Side-chain replacements in a minibinder against an ArsR-family regulator

The target is a DNA-binding transcriptional regulator of the ArsR family from Paenibacillaceae, possibly a single domain of it. Its site is mostly helical, with leucines, phenylalanines and methionines bordered by polar and charged residues.

Target sequence: MEYFEQCTNLFRTLGDPARQQIILLLGKHGPMNVKSITEHSHLSRPAISHHLKLLKQAEIVTIRQQGTEKYYALDAGSAMKLMKDLIAAFEKECPPEAAGGEEGAGQPCEGGAAAER

The binder is a 93-residue minibinder that meets the site with three helices and a loop.

Starting sequence: MSEEEKKAEKLKKDIEEAKALLKRLKKRMERVFKKLQEEAKKSGGKEIPETPEMKEVRKEIKEMKEEFLALPPEIRELLAERLKEVKEARKKQ

Here is the predicted structure of the unmutated complex.
Amino acid sequence: MEYFEQCTNLFRTLGDPARQQIILLLGKHGPMNVKSITEHSHLSRPAISHHLKLLKQAEIVTIRQQGTEKYYALDAGSAMKLMKDLIAAFEKECPPEAAGGEEGAGQPCEGGAAAER
Amino acid sequence: MSEEEKKAEKLKKDIEEAKALLKRLKKRMERVFKKLQEEAKKSGGKEIPETPEMKEVRKEIKEMKEEFLALPPEIRELLAERLKEVKEARKKQ
Repeated sequence: MEYFEQCTNLFRTLGDPARQQIILLLGKHGPMNVKSITEHSHLSRPAISHHLKLLKQAEIVTIRQQGTEKYYALDAGSAMKLMKDLIAAFEKECPPEAAGGEEGAGQPCEGGAAAER
Repeated sequence: MSEEEKKAEKLKKDIEEAKALLKRLKKRMERVFKKLQEEAKKSGGKEIPETPEMKEVRKEIKEMKEEFLALPPEIRELLAERLKEVKEARKKQ
């Protein structure tokens, strides 16, 4: 999935009330398995599992294996990394030459942002 | 100025505006996660109730999504190309 679509998916996933409730549970209790999340929700276990799949796909949660149990943990760092990567893509790169631009087509990208740091 | 030079300057200007927007969205996202964490601490029951603060978070997320989707199509294509190139460069390491 392209980062642009990943960001759009992130916003869509975070905006859902049911998924927000799961995020709040994980923030309050720390890592939880599906059984524990279901016990704190009015939603069925299949619905909780579906929402967790979407949260995992959006990288809002990660799976931590602890023994035989899968625990879902909130991962705000991964979501923030996506935003940081998008910003860095612009900061390290000027307009691409693939668009037919010359170095004089705008300010030079300084290439150095991509090469030396 | 030639037509190609005008397009390149416009693209560079749009890139700077997109960088500013993305930095703003990053700060807003950090604030959203912080609010979610704070709201989680306030809840005492098994279920976390729908609060006015949570409704505000959803509104903020909707606004962030709309702002992100307002990026010009040329910027969206550039992002896709830049990220693809960054990933390919990492593989060559």

All structures and binding outcomes here come from computation, not from measurement. Each candidate is built on the best design so far and compared with it.

1. With K65E in binder helix 2, predicted affinity increases. The lysine lies against target F11; the glutamate keeps that contact and adds a salt bridge to target R12. Charge pairing may contribute, but so may new contacts elsewhere, including binder F68 with target T8 and binder K87 with target Q6. K65E is carried forward.

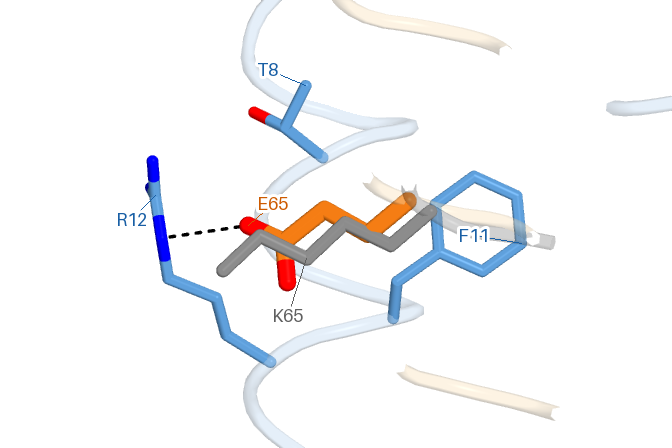
K65E beside target T8, F11 and R12, with the old side chain gray, the new one orange and target residues blue. Each close-up shows one of several predicted models, with close polar atoms joined by dashes; the description keeps to bonds found in a majority of the models.

2. E47Q+V57S leaves computed binding about level. In the binder loop, Q47 trades a hydrogen bond to target H42 for contact with H40. In helix 2, S57 hydrogen-bonds to target Q20, which valine only grazes. These changes may offset each other, and neither is kept.

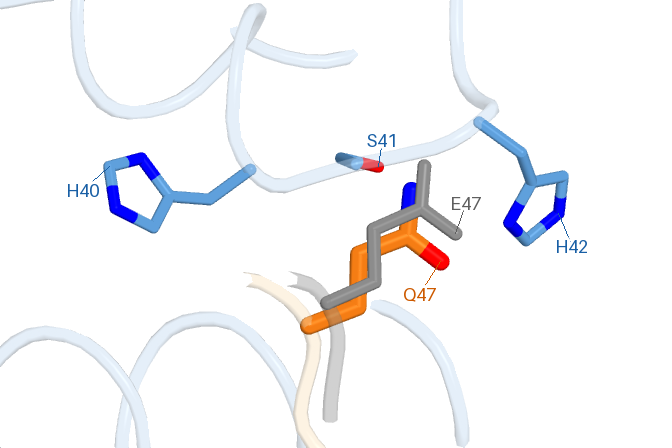
E47Q near target H40, S41 and H42.

3. L22A+A89E is predicted to stabilize the complex greatly. In binder helix 1, the smaller A22 stays on target L86 but exchanges F90 for I87. In helix 3, position 89 goes from no lasting contact to a salt bridge with target K92. Relieved crowding, the new charge pair or both could be responsible. Both replacements are kept.

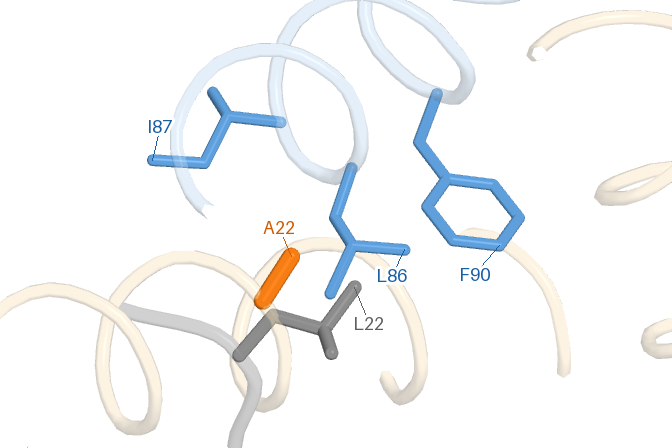
L22A with target L86, I87 and F90.

4. Computed binding goes down sharply with L36V+L79S. Binder V36, in helix 1, still meets target L24, but S79 in helix 3 loses L86 and retains only F90. Binder M29 and F33 also shed hydrophobic contacts. The shorter side chains probably cover this nonpolar surface less well, though their effects cannot be separated. The pair is dropped.

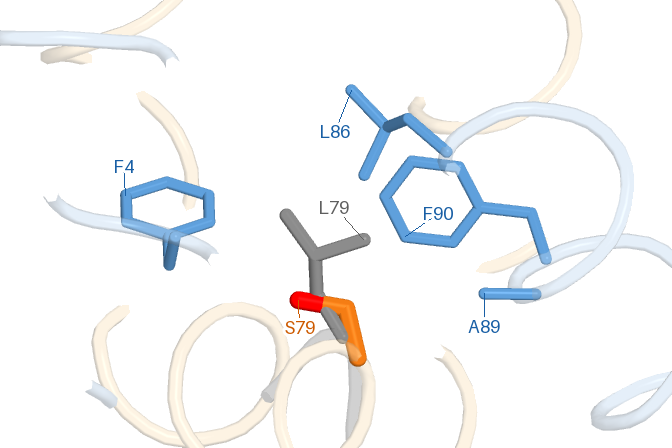
L79S with target F4, L86, A89 and F90.

5. L36K+L83M brings a large decrease in predicted affinity and is discarded. Beforehand, binder L36 rests on target L24, and binder L83 in helix 3 on target Y3, D85, L86 and A89. The candidate cannot be placed reliably on the target, so its contacts are unknown. A charge beside target L24 is one plausible cost.

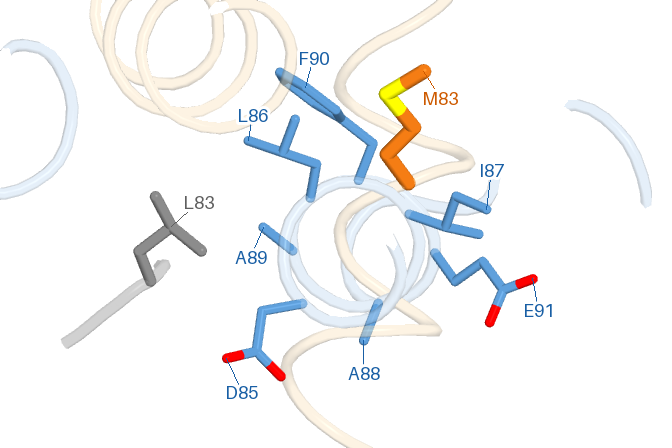
L83M, with the candidate overlaid on the earlier design's pose, beside target D85 through E91.

6. A40P, late in binder helix 1, is predicted to destabilize the complex. Alanine sits against target L24, G27 and K28, whereas proline holds no consistent contact. Binder L36 also leaves target L24, and binder S43 loses its backbone hydrogen bond to target K28. Proline lacks the amide hydrogen a helix uses and may distort this stretch. Alanine stays.

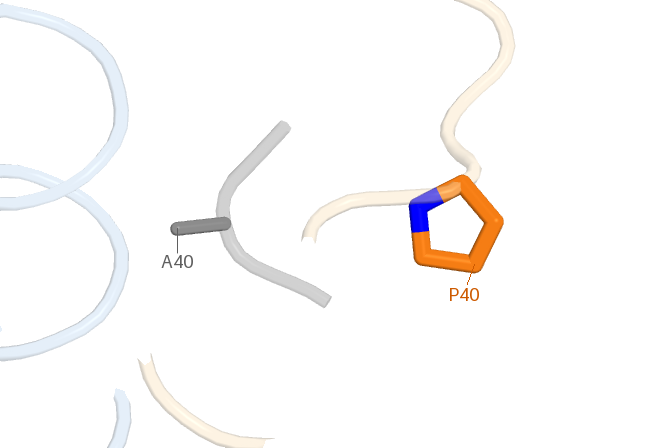
A40P, with the old binder overlaid on the new pose and no target residue near enough to draw.

7. With K23L+I61F, predicted affinity decreases steeply. Binder position 23 in helix 1 touches target I87 either way. In helix 2, F61 keeps target F11 and L14 but loses G15, and binder A40 parts from target L24. The ring may be too bulky here, although K23L could share the blame. Neither is retained.

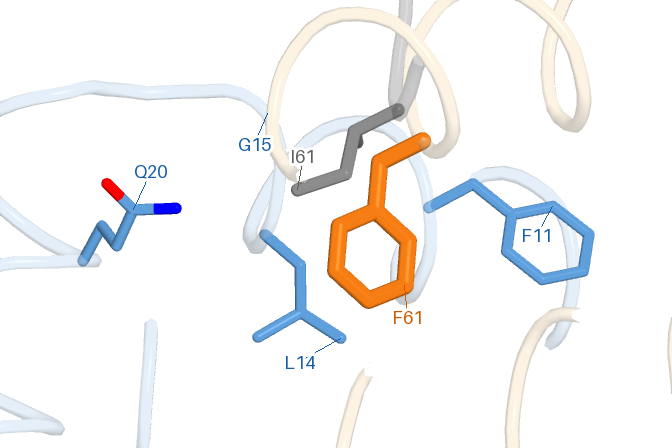
I61F among target F11, L14, G15 and Q20.

8. Computed binding goes up with S43T+L69S. At the end of binder helix 1, T43 gives up hydrogen bonds to target K28 and only brushes L24. In helix 2, S69 loosens leucine's contacts with target F4 and T8. These losses do not explain the gain, which may come from the loop region resettling: binder G45 gains a backbone hydrogen bond to target Q21, binder I48 meets the same residue, and binder E39 reaches target L24. Both replacements are carried forward.

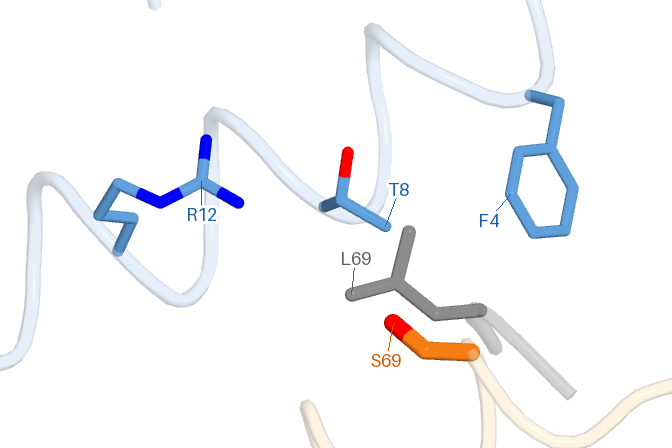
L69S near target F4, T8 and R12.

9. A40D+L79V is predicted to destabilize the complex severely. Binder D40 loses target L24 and G27 and merely skims K28, while the hydrogen bond from binder G45 to target Q21 disappears. Binder V79 keeps target L86 and F90 and adds F4. The contacts suggest that aspartate suits alanine's snug spot poorly, but neither replacement is isolated. Both are dropped.

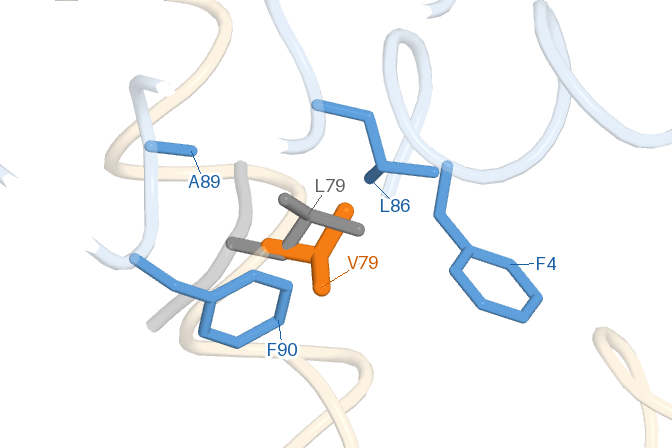
L79V with target F4, L86, A89 and F90.

10. Predicted affinity is essentially unchanged by R90F in binder helix 3. Arginine lies against target K81 and forms a salt bridge with D85; phenylalanine finds no lasting partner. That bridge therefore seems dispensable, but the replacement is not adopted.

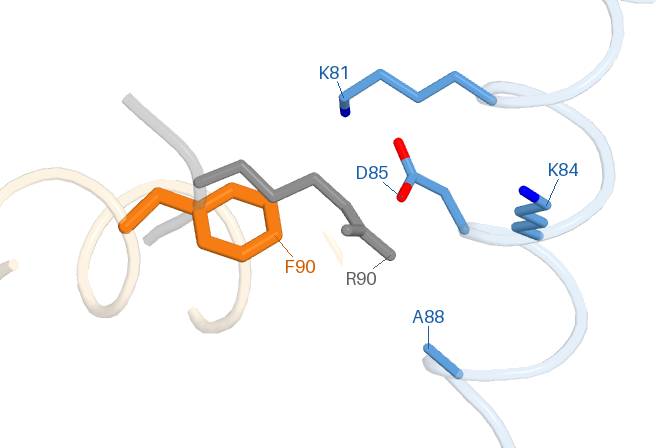
R90F near target K81, K84, D85 and A88.

11. For R58E+L79I, computed binding goes down. Binder R58 in helix 2 lies along target G15, P17 and Q20 and hydrogen-bonds to Q20, while the shorter glutamate scarcely reaches P17 and Q20. Binder I79 keeps target L86 and F90 and adds F4. Losing arginine's reach is a likely cost, though a β-branched residue at 79 may also matter. The pair is set aside.

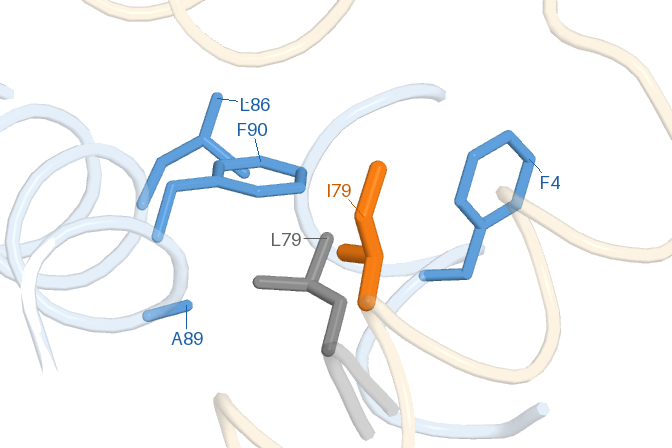
L79I with target F4, L86, A89 and F90.

12. K26E+E85M is predicted neither to stabilize nor to destabilize the complex appreciably. In binder helix 1, E26 retains target M83 and I87, adds M80 and turns the K84 contact into a salt bridge. Binder position 85 in helix 3 has no regular partner before or after. An added charge pair evidently need not help, and neither replacement is kept.

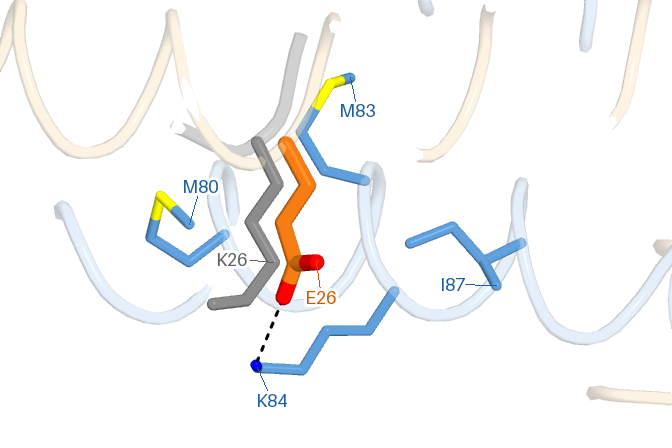
K26E with target M80, M83, K84 and I87.

13. Computed binding holds roughly steady with K26N+R90H. Binder N26 keeps target M83 and I87 but loses K84. Binder H90 gives up the salt bridge, making only glancing contact with target K81 and D85. Both positions appear tolerant, and the best design so far stands.

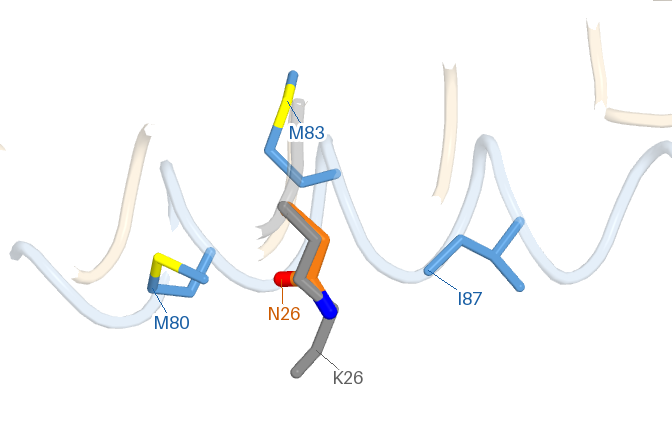
K26N, with the old binder overlaid on the new pose, beside target M80, M83 and I87.

14. E65R+L78I makes little difference to predicted affinity and is not kept. Binder R65 loses the salt bridge to target R12 but remains on F11, while position 78 in helix 3 has no persistent contact in either form. This cautions against attributing the earlier K65E gain to the bridge alone.

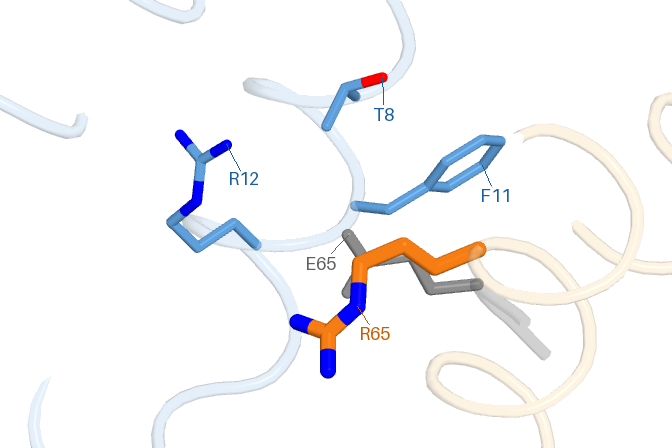
E65R beside target T8, F11 and R12.

15. With M29F in binder helix 1, predicted affinity decreases. Phenylalanine keeps methionine's contacts with target L10, F11, L14, M80 and M83 and adds A79. However, binder F33 loses target M80, and binder I48 loses target Q21. The rigid ring may displace its neighbours where flexible methionine adapts. Methionine stays.

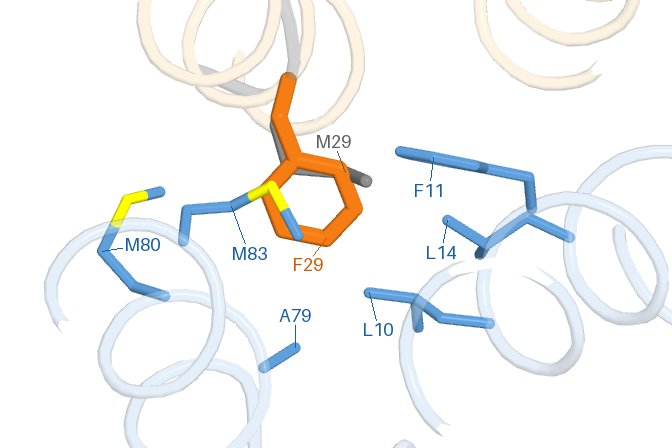
M29F among target L10, F11, L14, A79, M80 and M83.

16. K19T+E85L leaves computed binding much as it is. Binder K19 in helix 1 rests on target F90 and E91, which threonine hardly reaches, and binder position 85 again has no stable contact. The lysine's contacts seem to contribute little. Neither replacement is adopted.

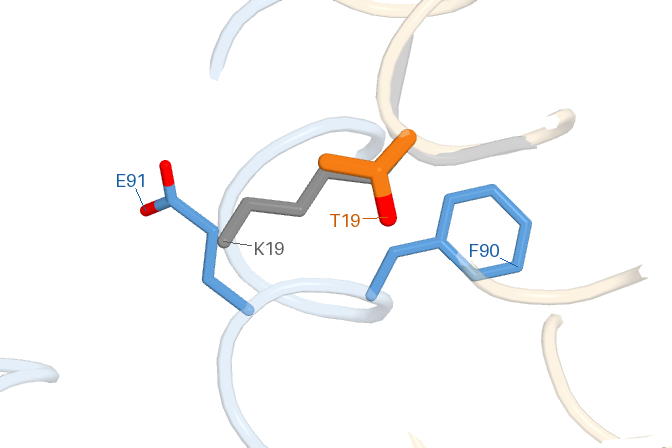
K19T, with the old binder overlaid on the new pose, near target F90 and E91.

The best design overall is candidate 8, carrying L22A+S43T+K65E+L69S+A89E. Its predicted affinity is far above that of the starting design, and its interface is modelled with confidence.

Final sequence: MSEEEKKAEKLKKDIEEAKALAKRLKKRMERVFKKLQEEAKKTGGKEIPETPEMKEVRKEIKEMEEEFSALPPEIRELLAERLKEVKEERKKQ

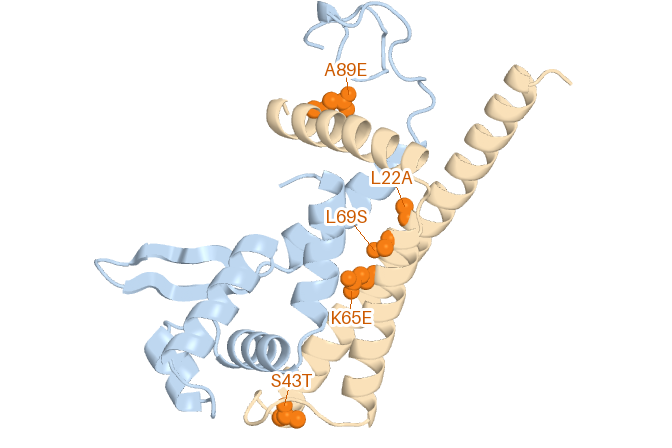
The whole final complex, with the target pale blue, the binder pale orange and side chains that differ from the start as orange spheres.

The predictions favor a hydrophobic face with well-matched side-chain sizes. Binder M29, F33, I61 and F68 cover the target surface around F11, L14 and M80, while binder L79 and L83 cover the patch around target L86. Methionine is favored over phenylalanine at 29. Near target Q20, Q21 and L24, the favored binder has leucine at 36, a small alanine at 40, a long hydrogen-bonding arginine at 58 and a loop backbone that reaches Q21.

The predictions also favor glutamate at binder 65, opposite target R12. Alanine at 22 with glutamate at 89, and threonine at 43 with serine at 69, are supported only as pairs. Binder positions 19, 26, 85 and 90 tolerate the replacements tried, and an extra salt bridge does not guarantee higher predicted affinity.

The clearest things to avoid in the binder are proline at 40 and phenylalanine at 29. On the weaker evidence of paired replacements, the predictions also disfavor acidic residues at 40 or 58, phenylalanine at 61, and giving up the leucines at 36 and 79.